Target, an endonuclease domain-containing protein from Alphaproteobacteria (possibly one domain of it): MYEFAKAMRNDPTDAEYRLWYHLSNRQLLNHKFRRQHPIPPYIVDFCCIEKKIIIELDGGQHAEDGHAIYDKKRDEFLKNAGYDVIRFWNQEVMKNIDSVIETILYKLEHKY

Starting binder, a 112-residue nanobody: EVQLVESGGGLVQAGGSLRLSCVASGITIIDYILAWYRQPPGNERDWVATIFGNIEDYADSVKGRFTVSRDNAKNTLYLQMNSLEPEDTATYYCWDVSNDIWGQGTLVTVSS

Structure prediction before any mutation:
Amino acid sequence: MYEFAKAMRNDPTDAEYRLWYHLSNRQLLNHKFRRQHPIPPYIVDFCCIEKKIIIELDGGQHAEDGHAIYDKKRDEFLKNAGYDVIRFWNQEVMKNIDSVIETILYKLEHKY
Amino acid sequence: EVQLVESGGGLVQAGGSLRLSCVASGITIIDYILAWYRQPPGNERDWVATIFGNIEDYADSVKGRFTVSRDNAKNTLYLQMNSLEPEDTATYYCWDVSNDIWGQGTLVTVSS
């Protein structure tokens, strides 16, 4: 079952590894995160199923015009299904991990 | 307790049709993302179709041949499979994506 997600993690980015180091093993308020989790037709970078929180990392290729429209359809589907989507730039994760974790902790504490 | 039970699998000739059922208990299926996956012999599970509310989506390999649907009164998810091909041979599973609950699967064999 979860092997679909495992197969998709063969070559994770440095930012994905750095964030996963802090999310895994229920380290954040005892919540379980999954990496490369399918919510078909989509696959999300990280998901806390219990709280319906999705974390997405962006490598900067969406800095140009137009990327926000593409992401809106995906986000609308996930939002309608009850998920909150939080996005971070890879540089934020690599250079300011403590702020990233604070943001995630805030969402975990204040979502019902 | 959430449970999903698939049925309707069997042996069918190429070009034929089958309708699979997935009866849910412990949830009201309209409120959740539900999906069909299939696992060909010796292979990984592959996504087939997703339904959430009025939104349906399909893997490219089954578009135009398979239709996902539900009957809310019976709390049952369906997969209508037409124009079956030998490569459609697999164990078919329903998945409650929102709660991460899988059924036990039903075997479909398509002979040439």

The site centred on a target segment running through H37, P38, I39, P40, P41 and Y42, with R34 and I49 on one side and a helix bearing K73, F77, N80 and A81 on the other. The nanobody's CDR3 reached the first side and its CDR2 the helix, while its framework residues Y37 and W47 lay against P40. Nanobody positions are numbered sequentially along the chain. All structures and outcomes here were computed, and no affinity measurement backs them.

Each candidate was made from the working design, the best so far, and compared with it. Mutations always refer to the nanobody.

The first candidate, A35R with D57E, gave a large predicted loss. A35 had only grazed the target's P40, and D57 had rested against P41. Arginine may have been too long and polar for a spot beside proline, but the complex could not be modelled reliably, and neither mutation was tested alone.

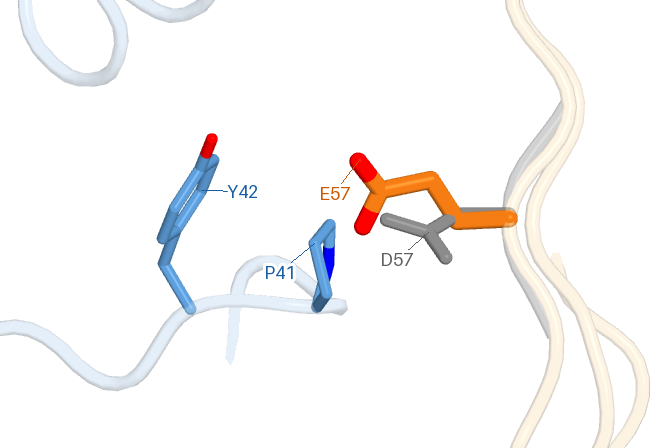
D57E near the target's P41 and Y42, with the old side chain in gray, the new one in orange and target residues in blue. Only one of the repeated predictions is pictured each time, with dashes for its possible hydrogen bonds; the text counts only contacts that most of the models share.

T50D with I55N produced a large predicted loss. T50 had touched the target's P40 and hydrogen-bonded to its backbone, while I55 had met F77. Aspartate normally cannot donate a side-chain hydrogen bond, and asparagine offers an aromatic ring little nonpolar surface. Either could explain why no dependable binding mode emerged.

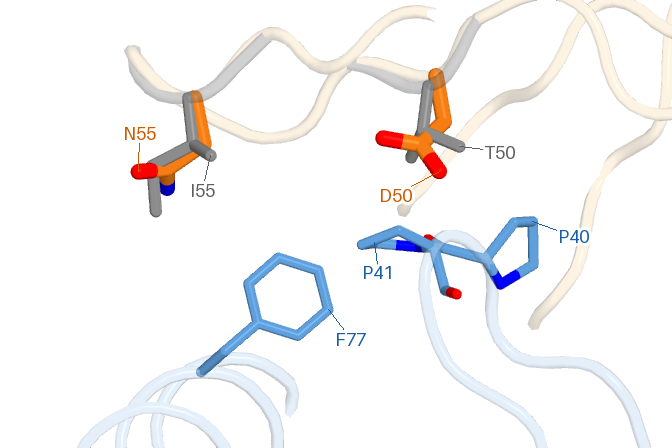
T50D and I55N with the target's P40, P41 and F77.

Pairing T50L with D57T also brought a large predicted loss, and left the nanobody's placement uncertain. Leucine kept nonpolar surface beside the target's P40 but lacked threonine's hydroxyl, the likely source of the backbone hydrogen bond. The change next to P41 could have contributed too.

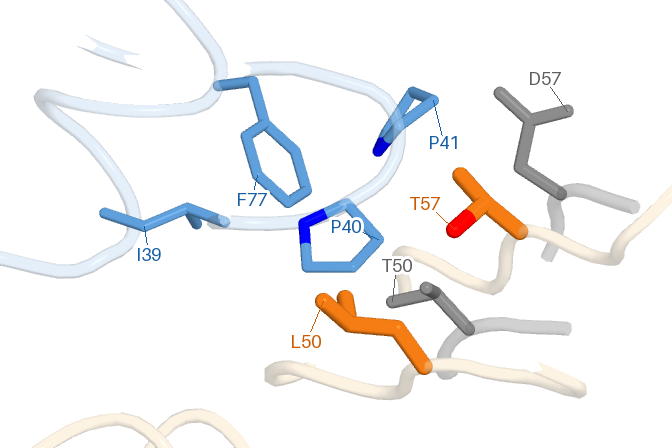
T50L and D57T with the target's I39, P40, P41 and F77.

For I33N, I55T and D57M together, the result was a large predicted loss. I33, in CDR1, had lain against the target's F77 and A81, and I55 had shared F77. Making both more polar may have weakened that hydrophobic patch, though no trustworthy structure was available to show it.

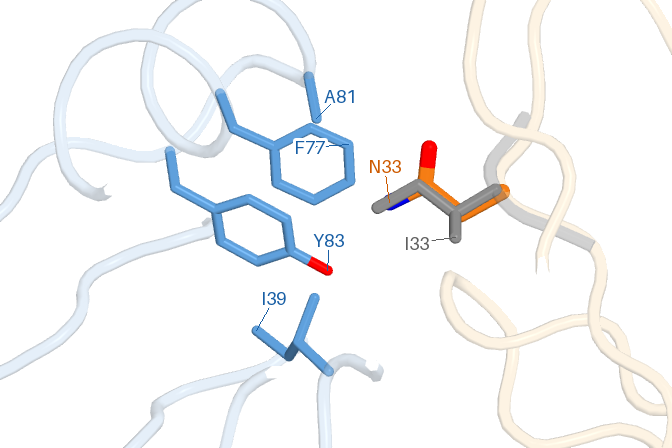
I33N with the target's I39, F77, A81 and Y83.

Combining T50W, F52N and D100Y led to a large predicted loss. This crowded a bulky ring into the position beside the target's P40, removed the phenyl group that had covered F77, N80 and A81, and took away the charge that had paired with R34. With no settled complex, the costs could not be separated.

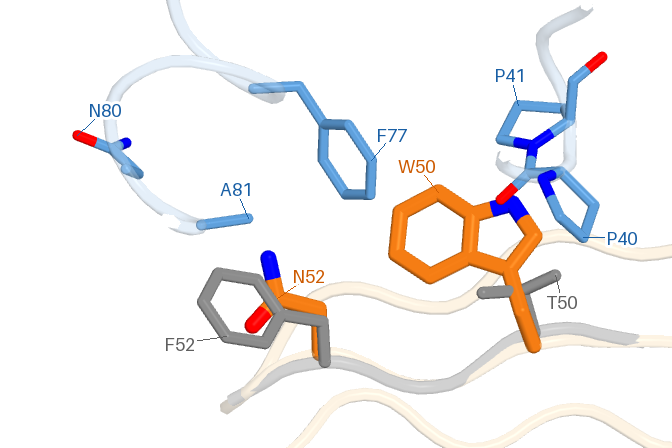
F52N and T50W with the target's P40, P41, F77, N80 and A81.

A large predicted loss followed I33W with W95L. The nanobody's W95 had leaned on the target's H37 and P38, which leucine might not reach, and tryptophan at 33 may have been too big beside the helix. The binding mode was left undetermined.

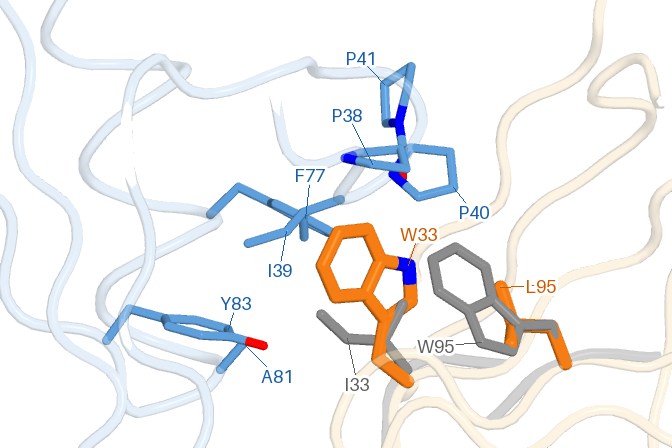
I33W and W95L with the target's P38 through P41, F77, A81 and Y83.

F52V with D57L gave a predicted gain and became the working design. F52 had spanned the target's F77, N80 and A81, whereas valine touched only A81. D57 had met just P41, but leucine reached Y42 and F77 as well, plausibly a better match than a carboxylate for this cluster of rings.

The nanobody also shifted. Its I33 left F77 and A81 for I39, I55 picked up N80, V97 picked up P38, and W95 let go of the target's H37. The benefit may have come from this reseating as much as from either side chain.

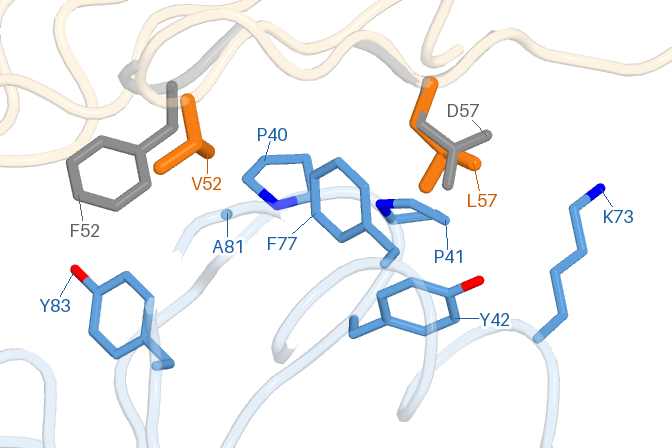
F52V and D57L with the target's P40, P41, Y42, K73, F77 and A81.

I33V with T50V resulted in a large predicted loss. Both were subtle changes: one shortened the side chain touching the target's I39, and the other exchanged a hydroxyl for a methyl beside the P40 backbone. The model no longer placed the nanobody reliably, suggesting that reach at 33, hydrogen bonding at 50, or both mattered.

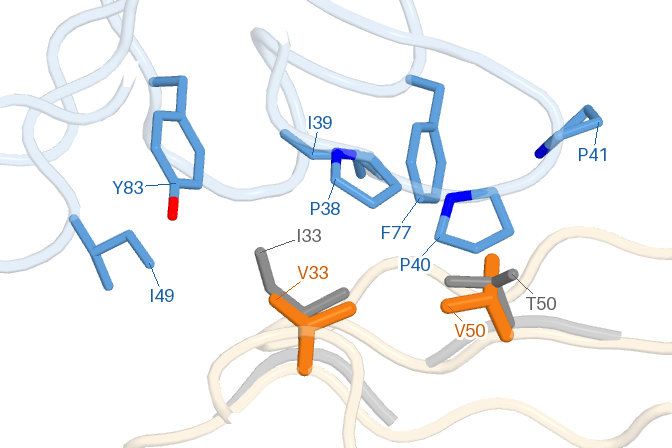
I33V and T50V with the target's P38 through P41, I49 and F77.

D31Y, I33N and I55L together came out as a large predicted loss, without a credible complex. D31 had made no lasting contact. Asparagine put a polar amide where I33 had met the target's I39, and leucine altered the branching of the side chain lying across F77, N80 and A81.

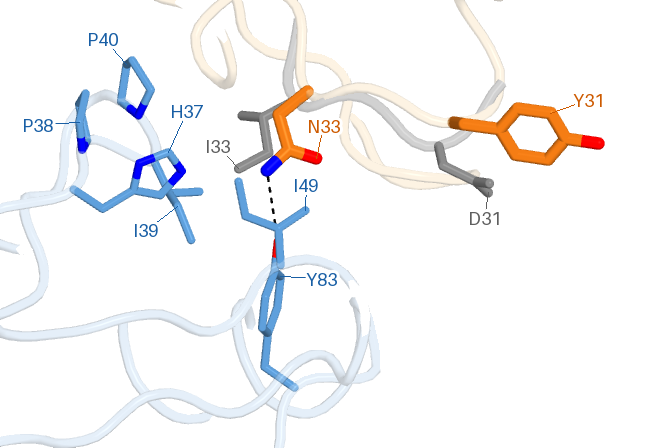
I33N and D31Y with the target's H37 through P40, I49 and Y83.

With I33N and L57M, there was again a large predicted loss and no clear binding mode. Methionine is hydrophobic but more flexible than leucine, and may have filled the space among the target's P41, Y42 and F77 less well. Asparagine facing I39 was an equally plausible cause.

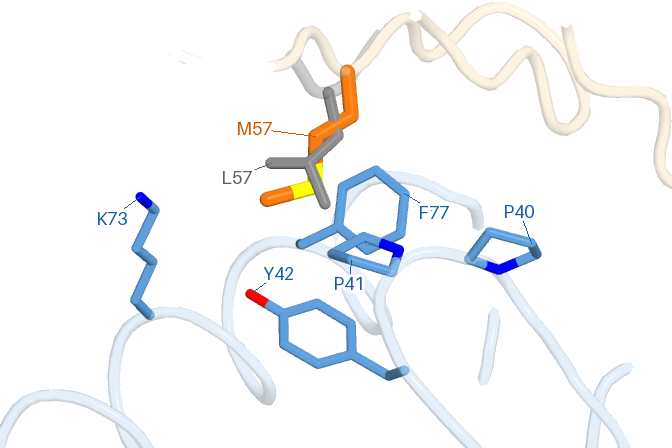
L57M with the target's P40, P41, Y42, K73 and F77.

I55T with E56T yielded a predicted gain, and both were carried forward. T55 kept isoleucine's contacts with the target's F77, N80 and A81 and added a hydrogen bond to the N80 backbone. Position 56 only brushed F77, before and after. The new bond was the likeliest explanation, although removing the glutamate could have helped. I55T had earlier been part of a loss, with different partner mutations and before the nanobody shifted.

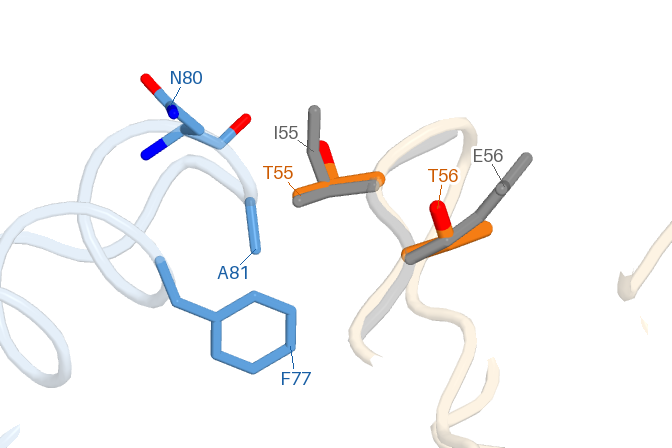
I55T and E56T with the target's F77, N80 and A81.

Introducing T50K, T55K and L57E caused a large predicted loss. Long, charged side chains replaced the threonines bonded to the target's P40 and N80 backbones and the leucine beside P41, Y42 and F77. Burying such charges was probably costly, though the complex was too uncertain to inspect.

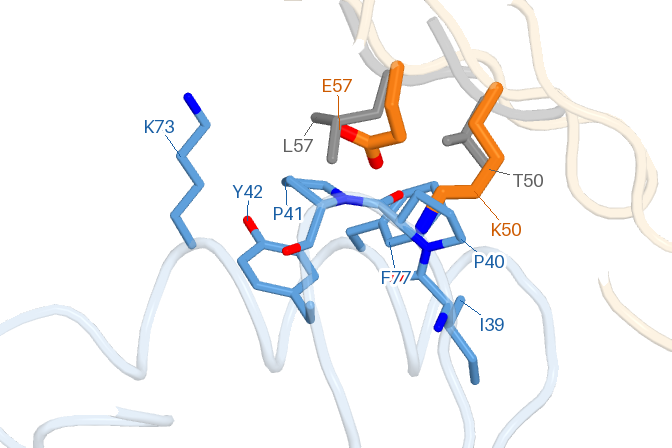
T50K and L57E with the target's I39 through Y42, K73 and F77.

The combination of I33L, T55P and L57F showed a large predicted loss, with no reliable structure. I33 had by then been touching the target's I39 and I49. Proline lacks both a hydroxyl and a backbone NH to offer N80, and could have distorted CDR2, while phenylalanine may have overfilled the space by Y42.

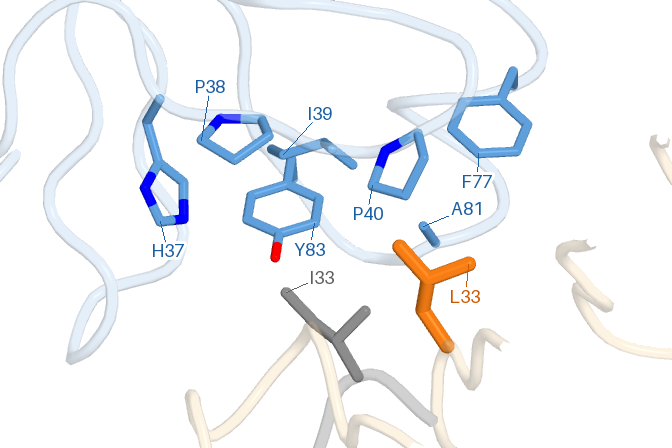
I33L with the target's H37 through P40, F77, A81 and Y83.

Y32H, I33L and S98I delivered a predicted gain and entered the working design. Position 32 made no persistent contact in either form. L33 kept the target's I39 and traded I49 for P40. I98 retained serine's backbone hydrogen bond to R34 and now covered I49 with its side chain. The pair seemed to share the hydrophobic surface more effectively, though neither was isolated. Leucine was evidently tolerated at 33, pointing to the CDR2 mutations as the cause of the preceding loss.

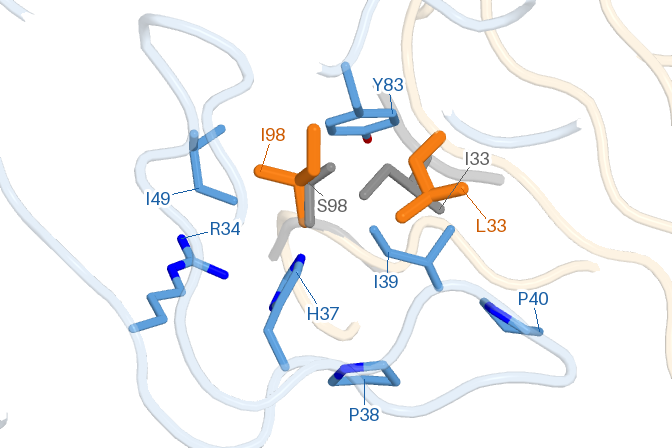
I33L and S98I with the target's R34, H37 through P40 and I49.

T50W with V97L registered a large predicted loss. T50 had bonded to the target's P40 backbone, and V97 had sat against P38 and P40. Enlarging both around the same proline may have prevented a close approach, and no convincing complex formed in the model.

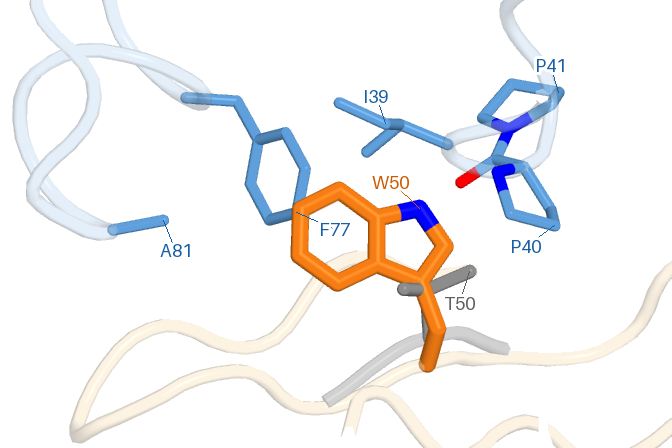
T50W with the target's I39, P40, P41, F77 and A81.

The outcome of T55I with I98D was a large predicted loss. I55 still touched the target's F77 and N80 but lost A81 and the backbone hydrogen bond. D98 formed a salt bridge with the target's K52 in place of the R34 bond and I49 contact. The nanobody moved: L33 left I39 for F77, L57 lost Y42, and framework residue D60 lost a salt bridge with K73. The new charge pair, even with fresh contacts on F77 and R34, apparently did not compensate.

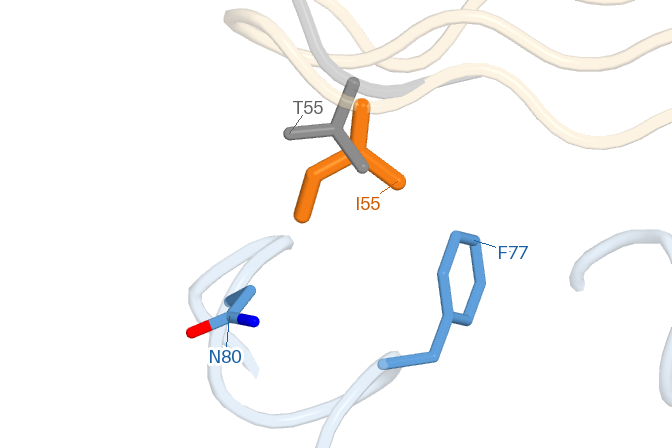
T55I with the target's F77 and N80.

L33Y with I98P gave a predicted loss of more moderate size. Y33 kept the target's I39, gave up P40, reached I49, and both touched and hydrogen-bonded to H37. P98 preserved the R34 backbone bond and the I49 contact. These local contacts did not explain the result. The nanobody's D60 did lose its salt bridge with K73, which may have played a part.

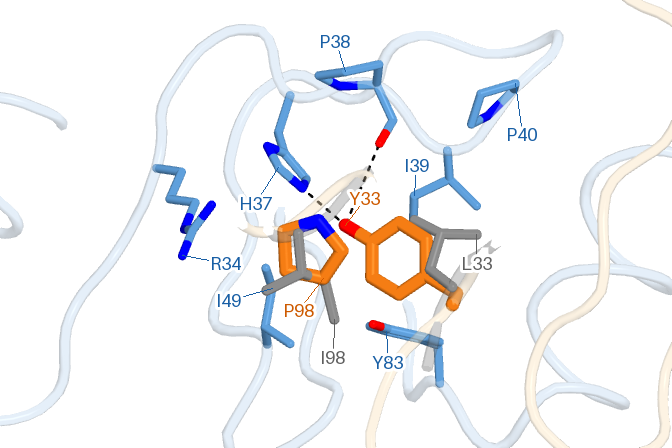
L33Y and I98P with the target's R34, H37 through P40 and I49.

A35M with V97G incurred a large predicted loss, leaving the binding mode unresolved. A35 had been in contact with the target's P40, where methionine may not have fitted. Glycine removed the side chain covering P38 and P40 and could have loosened CDR3.

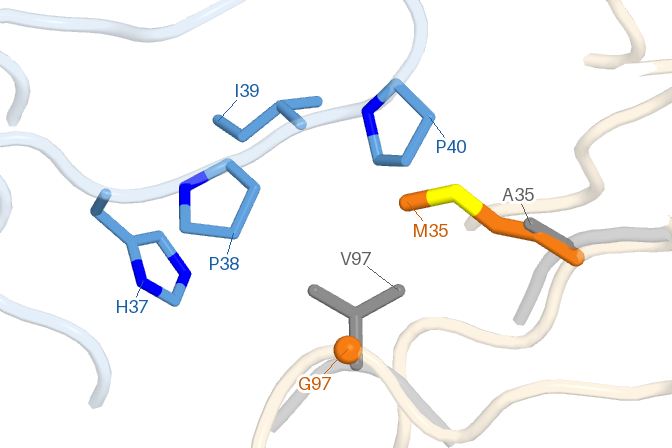
V97G and A35M with the target's H37, P38, I39 and P40.

V52Y with L57V ended in a large predicted loss, and the complex could not be placed with confidence. Tyrosine restored a bulky ring where valine had met the target's A81, perhaps obstructing the shifted arrangement. Valine at 57 was probably too short to span P41, Y42 and F77.

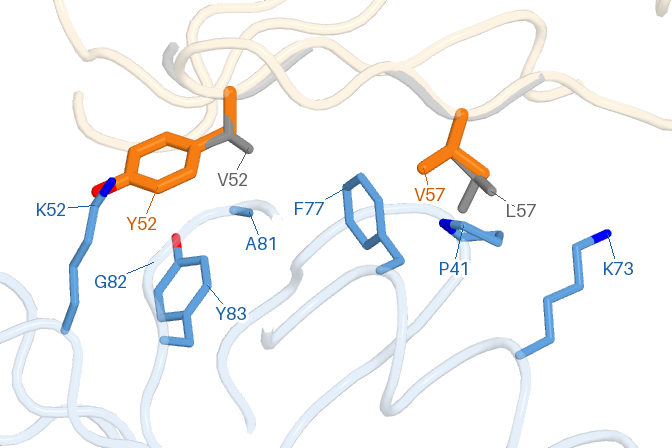
L57V and V52Y with the target's P41, K73, F77, A81 and Y83.

The best design overall carried Y32H, I33L, F52V, I55T, E56T, D57L and S98I. It showed a large predicted gain over the start, with a confidently modelled interface.

Final sequence: EVQLVESGGGLVQAGGSLRLSCVASGITIIDHLLAWYRQPPGNERDWVATIVGNTTLYADSVKGRFTVSRDNAKNTLYLQMNSLEPEDTATYYCWDVINDIWGQGTLVTVSS

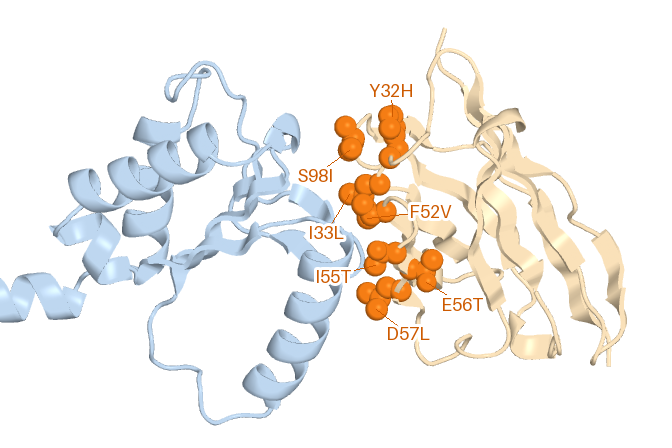
The whole final complex, with the target in pale blue, the nanobody in pale orange and side chains that differ from the start as orange spheres.

The predictions favor a binder that encloses the target's P38 to P41 stretch in close-fitting, largely nonpolar side chains. The nanobody's L33, A35, Y37, W47, W95 and V97 did this, all converging on P40. They also favor threonine at 50, hydrogen-bonded to the P40 backbone. Every candidate that replaced it was a large predicted loss, though each carried other mutations too.

Toward the target's helix, the preferred combination was a small hydrophobic residue at 52 against A81, threonine at 55 for both packing and a bond to the N80 backbone, and leucine at 57 among P41, Y42 and F77. The nanobody's D60 added a salt bridge with K73. On the other side, the predictions favor a hydrophobic residue at 98 that covers the target's I49 while its backbone bonds to R34.

The changes to avoid, as far as combined mutations can show, are new charges within this nonpolar interface, extra bulk at nanobody positions 35 and 50, polar or aromatic residues at 33, and resizing of V97 or L57. An added hydrogen bond or salt bridge accompanied a predicted gain when the surrounding contacts survived, but not when it displaced them.